User: The surface in question belongs to bacterial dephospho-CoA kinase, the enzyme that completes coenzyme A synthesis. It is mostly helical, with a greasy pocket, several charged side chains and a few loops at its edges. The binder covering it is a 63-residue, three-helix minibinder.
Target sequence: MIKVALTGNIASGKTTVQSILERYGYKVLDTDKTAHVLLDELEEIKEAFADFDIVENGKVSRSRLGQIVFDSPGLKKKLEDIIHPAVKRKILEFFEENKNEDLVFTGIPLLFESGMQNIFDKSLLIYTDDNLREKRLILRNHFSVEYAHKRMSAQMSQDEKKELCDYVIYNNGTIEELEISVKSFLALYS
Starting binder sequence: MFKFENIEDEELRKDMEELLEFFARKYKKNPTKEKLLQAQDAFAYFFGEEAVKDFNKFMSKFQ

Co-folded model of the target and the binder:
């Protein structure tokens, strides 16, 4: 089984590629969605924050947790120190559950920033020109210019990721062109 | 009603509204640019990047 890390900076179209891969029948784990499920359900969070009233209807309230950690860097770090290892455990479980597949994908935007690159066999970067990513954030996601720049500058640069990744798919054109590029990548493993 | 992809999840929608109300109460007067960006980032962390437009719509009522 080949374990592919699918990465890309904000507004690169990584989630569109995840959807294309799923339509072709590949197993894809989305780490952002995984993290949100863990925020709701992880017993370690309930235990670590037991002195706070964060549970509603048997689940963690993201709002109450957010209010608690927003002005407390120490509590935010406590939360992240629980979540990051838990996401990694879910990735490893995903590999084991799908060990009979030829190829599996993990959507992980912060692949290198989190230091998780070594648990994968290959890395695939979805690369979209900075000007186009900025336009997508403003026009599609309704970000202010300032917030778009904040989010874009918070990640390792795409050019650095391009040097570290095994493969690159460019997403500067149409969805049809992107799908052709995904098919070309998949043909390397057919 | 907020524009969420997960509309059938009433509990998630109420949870998002609660955090927005917390930020609205915290920033009754105009927040600094930096505090607004921090709140947007916290909201995106817990509810995803698609939710930032809902943050912006809600908070514009208090500017």
């Amino acid at each position: 089984m080949i374990k592919v890390a699918l990465t890309g900076n904000i507004a690169s179209g990584k989630t569109t590629v995840q959807s294309i891969l799923e339509r072709y029948g590949y197993k894809v784990l989305d780490t952002d969605k995984t993290a949100h499920v863990l925020l709701d359900e992880l017993e370690e969070i309930k235990e670590a924050f037991a002195d706070f009233d964060i549970v509603e209807n048997g689940k963690v309230s993201r709002s109450r947790l957010g209010q608690i950690v927003f002005d407390s860097p120490g509590l935010k770090k406590k939360l992240e120190d629980i979540i990051h290892p838990a996401v990694k455990r879910k990735i490893l479980e995903f590999f084991e559950e799908n060990k009979n597949e030829d190829l599996v994908f993990t959507g992980i935007p912060l692949l290198f920033e989190s230091g998780m690159q070594n648990i994968f066999d290959k890395s695939l970067l979805i690369y979209t020109d900075d000007n186009l990513r900025e336009k997508r954030l403003i026009l599609r996601n309704h970000f202010s210019v300032e917030y778009a720049h904040k989010r874009m500058s918070a990640q390792m640069s795409q050019d650095e990721k391009k040097e570290l990744c095994d493969y690159v798919i460019y997403n500067n054109g149409t969805i049809e062109e992107l799908e052709i590029s995904v098919k070309s990548f998949l043909a390397l493993y057919s | 009603m907020f524009k969420f992809e997960n509309i059938e999840d009433e509990e998630l929608r109420k949870d998002m509204e609660e955090l927005l109300e917390f930020f609205a109460r915290k920033y009754k007067k105009n927040p600094t640019k930096e505090k607004l960006l921090q709140a947007q980032d916290a909201f995106a962390y817990f509810f995803g990047e698609e939710a930032v437009k809902d943050f912006n719509k809600f908070m514009s009522k208090f500017q």
How does this first template hold on?

Expert: Everything here is computational: the structures are computed models, and the outcomes are computed predictions of interface quality that no experiment has tested. In the model, the binder's Phe46, on helix 2, fills the greasy pocket formed by the target's Leu39, Leu65, Val69 and Leu79, beside Arg62 and Gly66. On helix 1, Asp15 hydrogen-bonds with target Ser61 and Ser63, Phe22 and Phe23 lie against Gln67 and Phe70 respectively, and Lys26 pairs with Asp71. On helix 2, Asp41 bonds to Tyr147 and pairs with Lys150 and Arg151. Helix 3 adds polar contacts to Asn141, His142 and Arg151.

User: Take valine in place of Gln38, phenylalanine in place of Tyr45 and serine in place of Lys53. Gln38 lies on target Phe70, Tyr45 on Lys76 and Lys53 on His142. How does that design compare?

Expert: It is inferior to the template by the score, so the template stays. Val38 still covers Phe70, and Phe45 keeps its backbone bond to His36 while adding Leu79 and Glu80. Ser53 swaps His142 for Asn141. Elsewhere, binder Lys26 loses its salt bridge with Asp71. Valine brings no polar group to the neighbourhood of that aspartate, which may contribute.

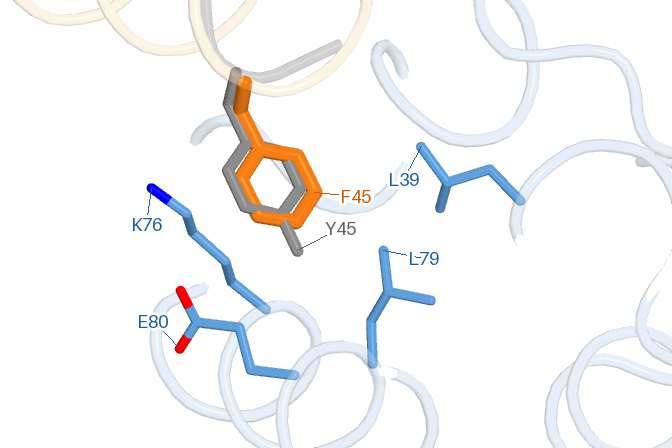
Phenylalanine in place of Tyr45 near target Lys76, Leu79 and Glu80, with the old side chain gray, the new one orange and the target blue. Each close-up shows one of several predicted models, with close polar atoms joined by dashes; the text goes by what most predictions agree on, which may be fewer bonds.

User: Next, phenylalanine replaces Leu37, alanine replaces Gln40 and aspartate replaces Glu49. The first two sit by target Tyr147, the third by Arg151.

Expert: The modelled interaction is essentially unchanged, and the template is kept. Phe37 covers the same Glu146, Tyr147 and Lys150 as leucine did, Ala40 still touches Tyr147, and Asp49 keeps the salt bridge with Arg151. Probably each new side chain simply does the old one's job.

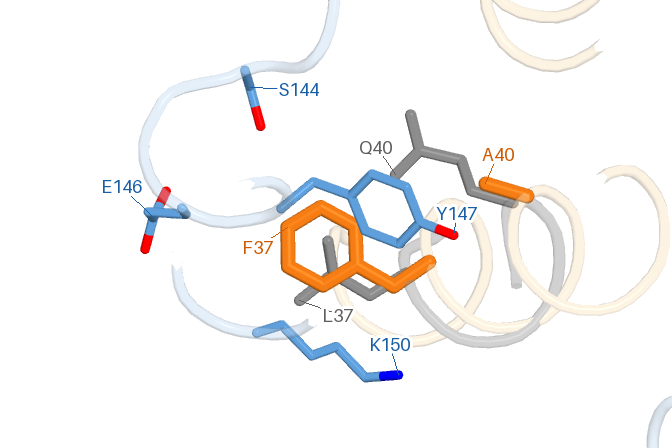
Phenylalanine in place of Leu37 and alanine in place of Gln40, near target Ser144, Glu146, Tyr147 and Lys150.

User: What about tryptophan in place of Glu11, glycine in place of Leu19 and leucine in place of Phe46? Glu11 is at the edge, Leu19 is against target Ser63, and Phe46 is in the pocket.

Expert: This design is expected to be a weaker binder than the template, which remains. Trp11 gains contact with Glu56 and Lys59, but Gly19 loses its backbone bond to Ser63 and nearly all contact. Leu46 reaches only Arg62 and Gly66, perhaps because it is smaller than phenylalanine and fills less of the pocket.

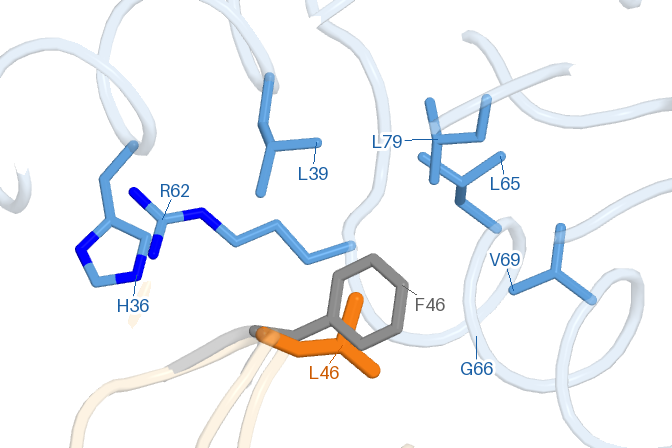
Leucine in place of Phe46, near target His36, Leu39, Arg62, Leu65, Gly66, Val69 and Leu79.

User: Now glutamine in place of Glu11, asparagine in place of Phe22 and valine in place of Tyr45. Phe22 rests on target Gln67.

Expert: Affinity is expected to fall sharply, and the template stands. The model no longer places this binder reliably, so there are no new contacts to interpret. One plausible factor is the loss of two aromatic side chains at once, though the design can't say which substitution matters most.

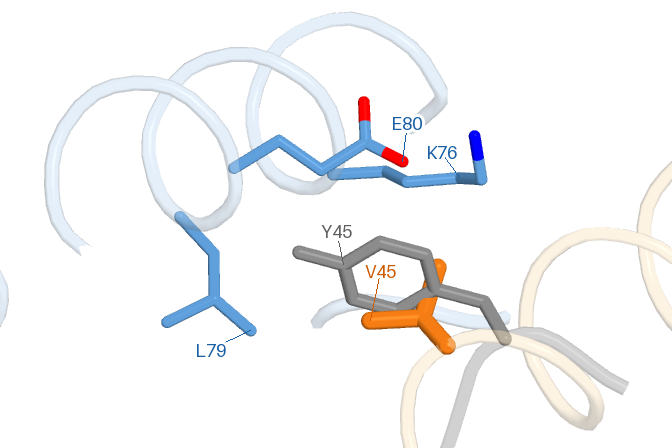
Valine in place of Tyr45, near target Lys76, Leu79 and Glu80.

User: Consider histidine in place of Glu18, serine in place of Phe22 and tyrosine in place of Ala44. Glu18 touches target Ser63 but sits close to Glu56, a like charge.

Expert: That is far inferior by the score, and the template holds. His18 barely meets Ser63. Ser22 gains a hydrogen bond to Gln67, and Tyr44 gains Ile10 and Arg151. Against those gains, binder Lys26 loses both Phe70 and Asp71. The small, polar Ser22 may be a poor substitute for a greasy aromatic ring here.

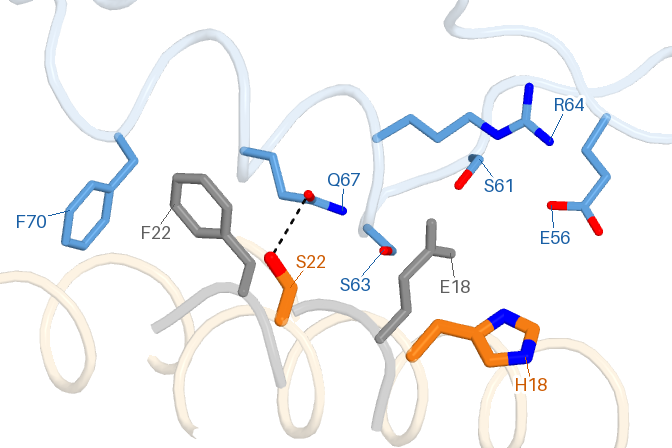
Histidine in place of Glu18 and serine in place of Phe22, near target Glu56, Ser61, Ser63, Arg64, Gln67 and Phe70.

User: Suppose asparagine replaces Lys35, which has no steady contact, valine replaces Ala42, which touches target Phe70, and tyrosine replaces Phe46.

Expert: The trio is expected to hurt binding, so nothing is carried forward. Tyr46 keeps most of the pocket but loses Leu79, while Val42 moves from Phe70 to Gly66. Asn35 adds almost nothing. A likely difficulty is tyrosine's polar hydroxyl in a greasy pocket, though Val42 could share the blame.

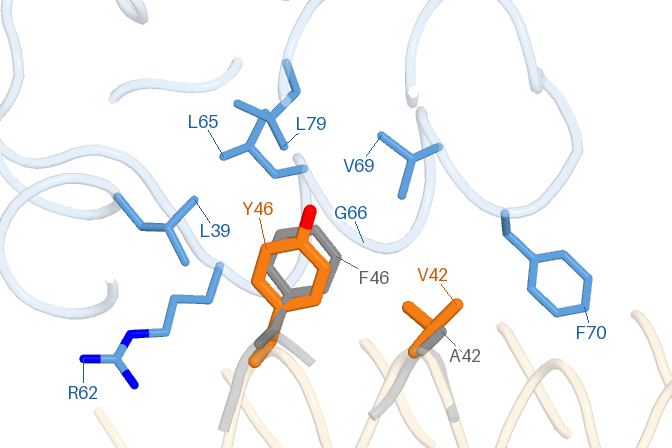
Tyrosine in place of Phe46 and valine in place of Ala42, near target Leu39, Arg62, Leu65, Gly66, Val69, Phe70 and Leu79.

User: How do asparagine in place of Glu11, valine in place of Gln38 and serine in place of Gly48 fare together? Gly48 is in the loop before helix 3, near target His36.

Expert: The modelled interaction gets weaker, and the template is unchanged. Asn11 and Ser48 make no steady contact. Val38 still covers Phe70, but as in the earlier design with this valine, binder Lys26 loses its salt bridge with Asp71. A nonpolar side chain may suit this spot beside an aspartate poorly, though other substitutions accompany it both times.

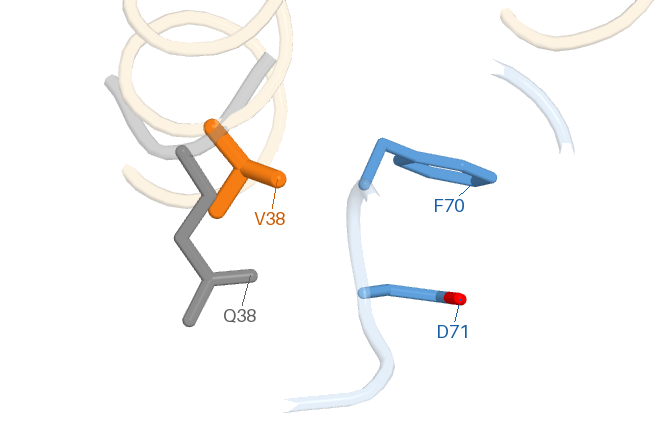
Valine in place of Gln38, near target Phe70 and Asp71.

User: Here phenylalanine replaces Leu37 and aspartate replaces Glu49 again, this time with tyrosine in place of Phe47, which lies on target Arg62.

Expert: This design is superior by the score and becomes the new template, carrying Phe37, Tyr47 and Asp49. Tyr47 stays on Arg62 and its side chain adds a hydrogen bond to the backbone of Ser63, while Lys26 loses its salt bridge with Asp71. Since Phe37 and Asp49 came out level when paired with Ala40, the new hydroxyl is the likeliest source of the gain, but not a proven one.

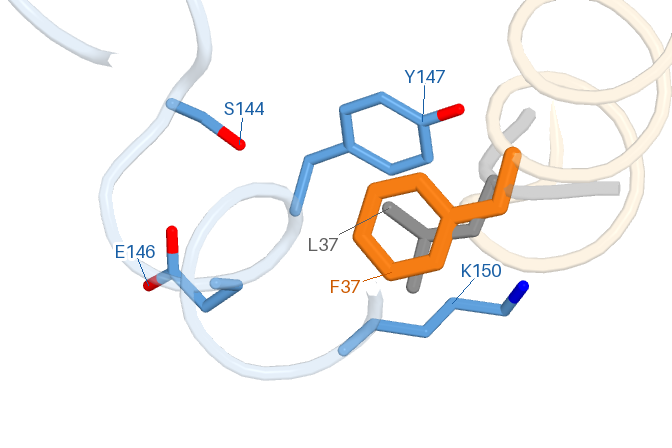
Phenylalanine in place of Leu37, near target Ser144, Glu146, Tyr147 and Lys150.

User: From that template, try proline in place of Asp41, glutamine in place of Phe46 and serine in place of Asp49. Asp41 bonds to target Tyr147 and pairs with Lys150; Asp49 pairs with Arg151.

Expert: It is expected to be a much weaker binder, and the template stays. No dependable placement comes out of the model, so the new contacts are unknown. Proline tends to disrupt helices, and position 41 is within helix 2, which may be part of the trouble. Two acidic side chains and the pocket's aromatic ring are lost as well.

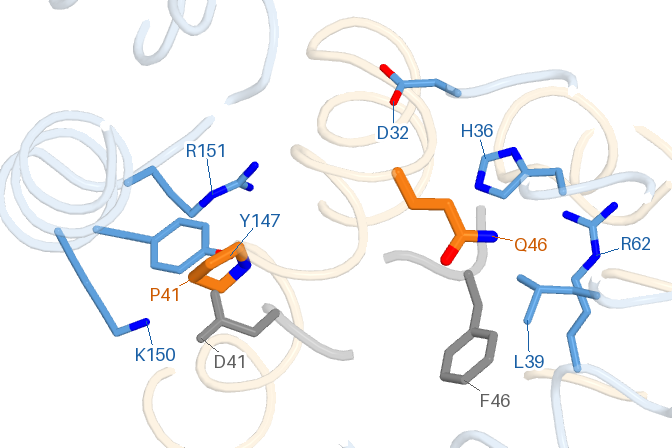
Glutamine in place of Phe46 and proline in place of Asp41, laid onto the earlier pose near target Asp32, His36, Leu39, Arg62, Tyr147, Lys150 and Arg151.

User: Now phenylalanine in place of Leu19, leucine in place of Phe23 and lysine in place of Gln38. They face target Ser63 and Gly66, Phe70, and Phe70 with Asp71, respectively.

Expert: Together they are expected to enhance affinity, and all three carry forward. Phe19 extends onto Gln67, and Leu23 still covers Phe70. Lys38 forms a salt bridge with Asp71 and a side-chain hydrogen bond to the backbone of Phe70. Opposite charges meeting at Asp71 offer a reasonable explanation, but the three substitutions aren't separated.

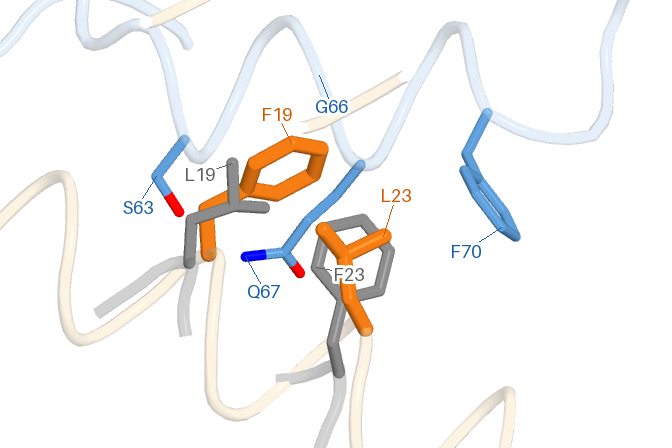
Phenylalanine in place of Leu19 and leucine in place of Phe23, near target Ser63, Gly66, Gln67 and Phe70.

User: Next come leucine in place of Glu17, serine in place of Lys35 and alanine in place of Gln40. Only Gln40 has a steady contact, with target Tyr147.

Expert: The score puts this design ahead, so Leu17, Ser35 and Ala40 join the template. The contacts don't explain why: positions 17 and 35 still touch nothing steadily, Ala40 keeps Tyr147, and Asp15 even loses a bond to the backbone of Arg62.

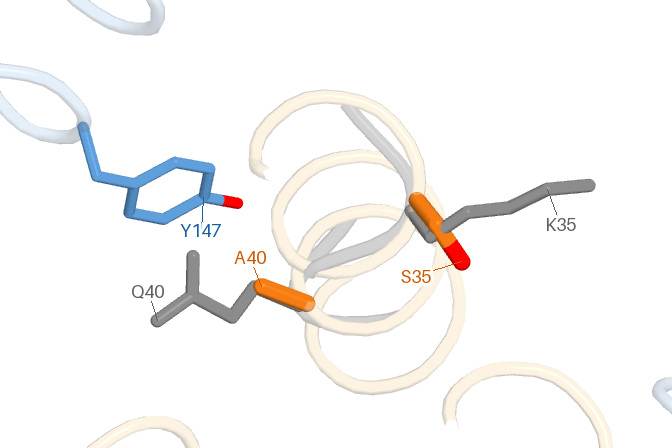
Alanine in place of Gln40 and serine in place of Lys35, near target Tyr147.

User: What follows from tyrosine in place of Asp15, tyrosine in place of Phe19 and isoleucine in place of Tyr45?

Expert: A large predicted loss follows, and the template is retained. Tyr15 gives up the bonds to Ser61 and Ser63 and lies on Glu56 instead. Tyr19 keeps its neighbours and gains a bond to the backbone of Gly66, while Ile45 loses Lys76. Losing aspartate's hydrogen bonds to the serines is a plausible cause, shared with the other changes.

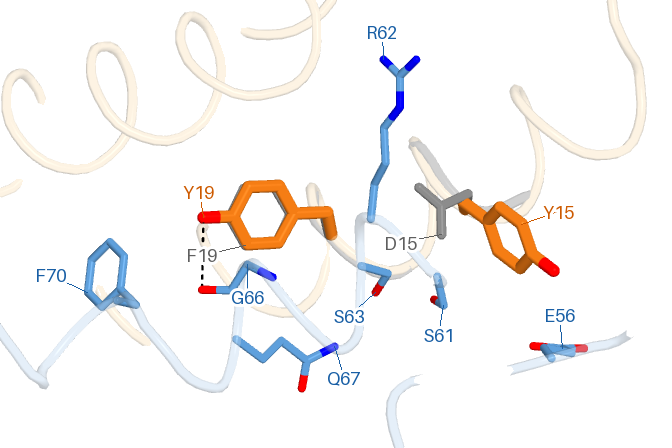
Tyrosine in place of Phe19 and tyrosine in place of Asp15, near target Glu56, Ser61, Arg62, Ser63, Gly66, Gln67 and Phe70.

User: And alanine in place of Asp15, leucine in place of Lys26 and isoleucine in place of Ala39, which just grazes target Phe70?

Expert: Affinity is again expected to drop heavily, leaving the template as it was. Ala15 barely meets Ser63, and Leu26 keeps Phe70 but not the salt bridge with Asp71. Ile39 does settle on Phe70. That extra greasy contact probably can't make up for the polar and charged ones given up.

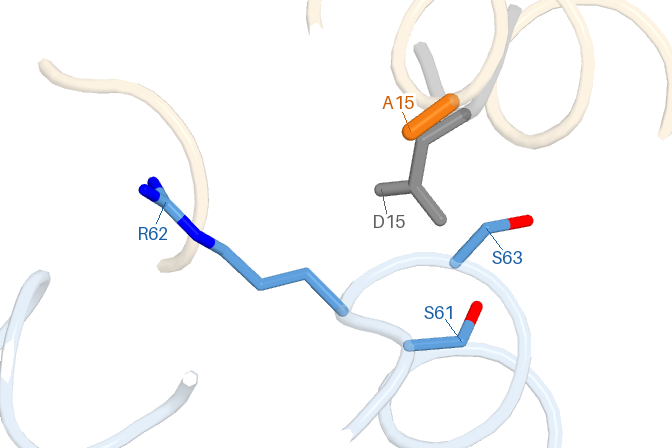
Alanine in place of Asp15, near target Ser61, Arg62 and Ser63.

User: Try isoleucine in place of Leu23, arginine in place of Lys38 and serine in place of Ala44, which is near target Arg151.

Expert: By the score this is inferior, and the template remains. The contacts give no reason: Ile23 still covers Phe70, Arg38 keeps lysine's bonds to Phe70 and Asp71, and Ser44 even gains a hydrogen bond to Arg151.

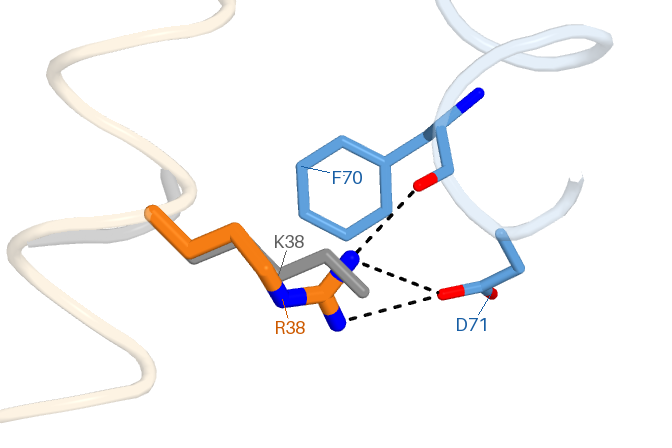
Arginine in place of Lys38, near target Phe70 and Asp71.

User: How about alanine in place of Glu18, methionine in place of Phe37 and leucine in place of Tyr47?

Expert: The design is expected to bind less well, so the template is kept. Ala18 hardly touches the target, Met37 loses Lys150, and Leu47 loses the bond to the backbone of Ser63 and most of its hold on Arg62. Leucine has no hydroxyl to replace tyrosine's, which may account for some of the decline.

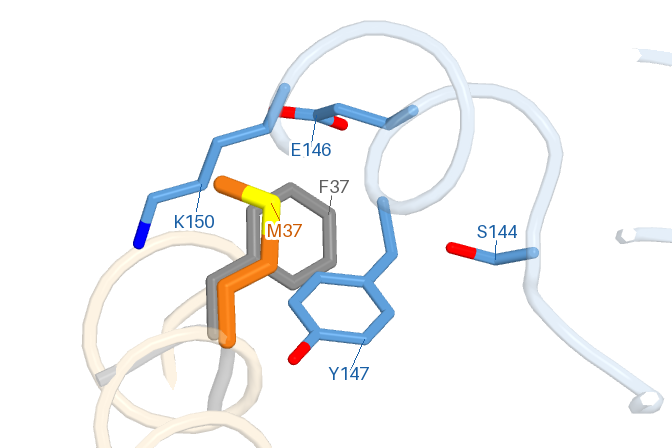
Methionine in place of Phe37, near target Ser144, Glu146, Tyr147 and Lys150.

User: Then phenylalanine in place of Tyr45, arginine in place of Phe46 and arginine in place of Glu50, which bonds to target Asn141?

Expert: The modelled interaction weakens greatly, and the template stands. Arg46 touches only Arg62 and Gly66, Phe45 trades Lys76 for Leu39, and Arg50 loses its bond to Asn141. A positive charge suits neither a greasy pocket nor a neighbouring arginine, so Arg46 is a likely contributor.

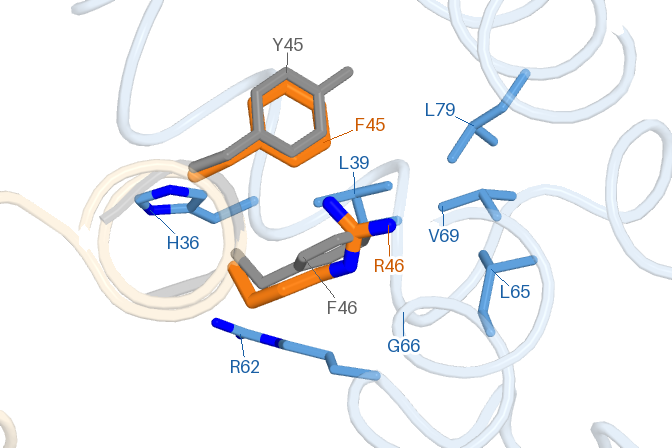
Arginine in place of Phe46 and phenylalanine in place of Tyr45, near target His36, Leu39, Arg62, Leu65, Gly66, Val69 and Leu79.

User: Consider leucine in place of Glu18, alanine in place of Phe22 and valine in place of Lys38.

Expert: This too is expected to reduce affinity, and the template doesn't change. Leu18 only grazes Ser63 and Gln67, Ala22 loses Phe70, and Val38 keeps Phe70 but drops the salt bridge with Asp71. Valine carries no charge to answer that aspartate, one probable weakness among several.

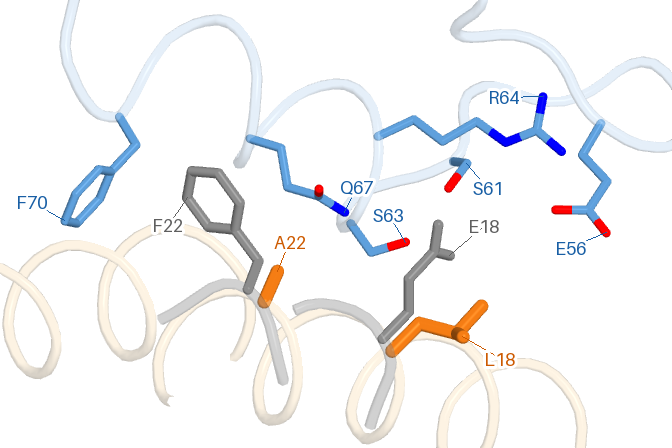
Leucine in place of Glu18 and alanine in place of Phe22, near target Glu56, Ser61, Ser63, Arg64, Gln67 and Phe70.

User: What of asparagine in place of Tyr47, leucine in place of Val52 and serine in place of Asn56? Val52 lies on target Phe143, and Asn56 bonds to the backbone of His142.

Expert: It falls far behind by the score, and the template survives. Leu52 keeps Phe143 and Ser56 keeps its bond to His142, so helix 3 looks little disturbed. Asn47 barely touches His36 and Arg62 and loses the bond to Ser63, which makes it the more likely weak point.

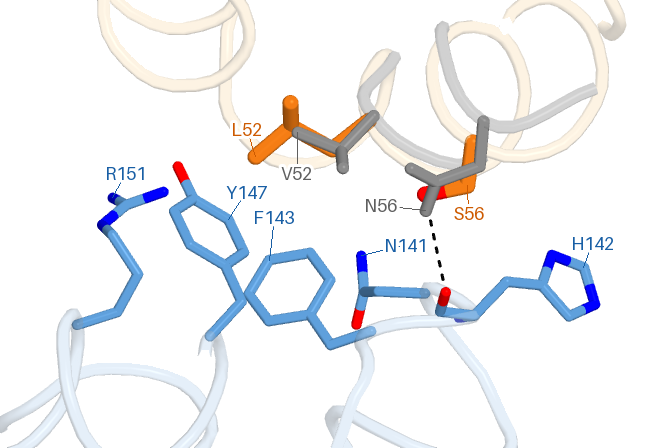
Leucine in place of Val52 and serine in place of Asn56, near target Asn141, His142, Phe143, Tyr147 and Arg151.

User: Which design ends up best?

Expert: The one with Leu17, Phe19, Leu23, Ser35, Phe37, Lys38, Ala40, Tyr47 and Asp49. It is predicted to be far better than the starting design, with a confidently modelled interface.
Final binder sequence: MFKFENIEDEELRKDMLEFLEFLARKYKKNPTKESLFKAADAFAYFYGDEAVKDFNKFMSKFQ

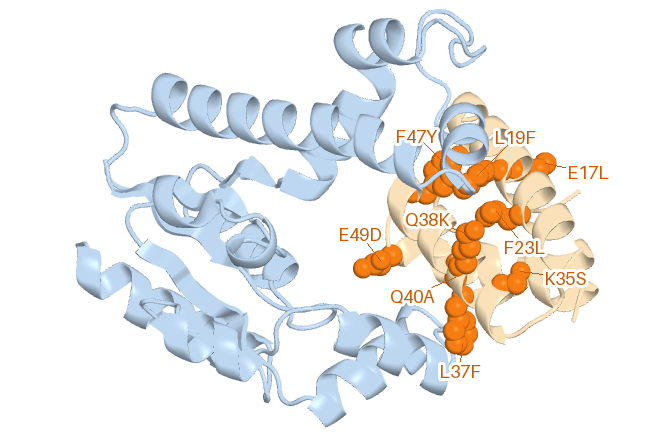
The whole complex, target pale blue and binder pale orange, with side chains that differ from the start as orange spheres.

User: So what does this target want from a binder?

Expert: The predictions favor phenylalanine, a large, greasy aromatic, at position 46: leucine, tyrosine, glutamine and arginine all appear in losing designs. They favor aspartate at 15 for Ser61 and Ser63, and tyrosine at 47, where it can both cover Arg62 and bond to the backbone of Ser63. Asp71 seems to call for positive charge, supplied by Lys26 and Lys38; valine at 38 loses in every design that has it, and arginine loses once despite matching lysine's contacts.

Around Phe70 and Gln67, Phe19, Phe22 and Leu23 give a greasy cover, and shrinking Phe22 or making it polar goes with losses. Tyr45 is best kept, as is Glu18, despite its like-charged neighbour Glu56. By Tyr147, Lys150 and Arg151, the favored set is Phe37, a small Ala40, and acidic Asp41 and Asp49.

What to avoid is charge or polarity in the pocket, lost partners for the serines, a greasy side chain in place of Lys38, and proline within helix 2. Because substitutions always come in threes, these are leanings, not isolated effects.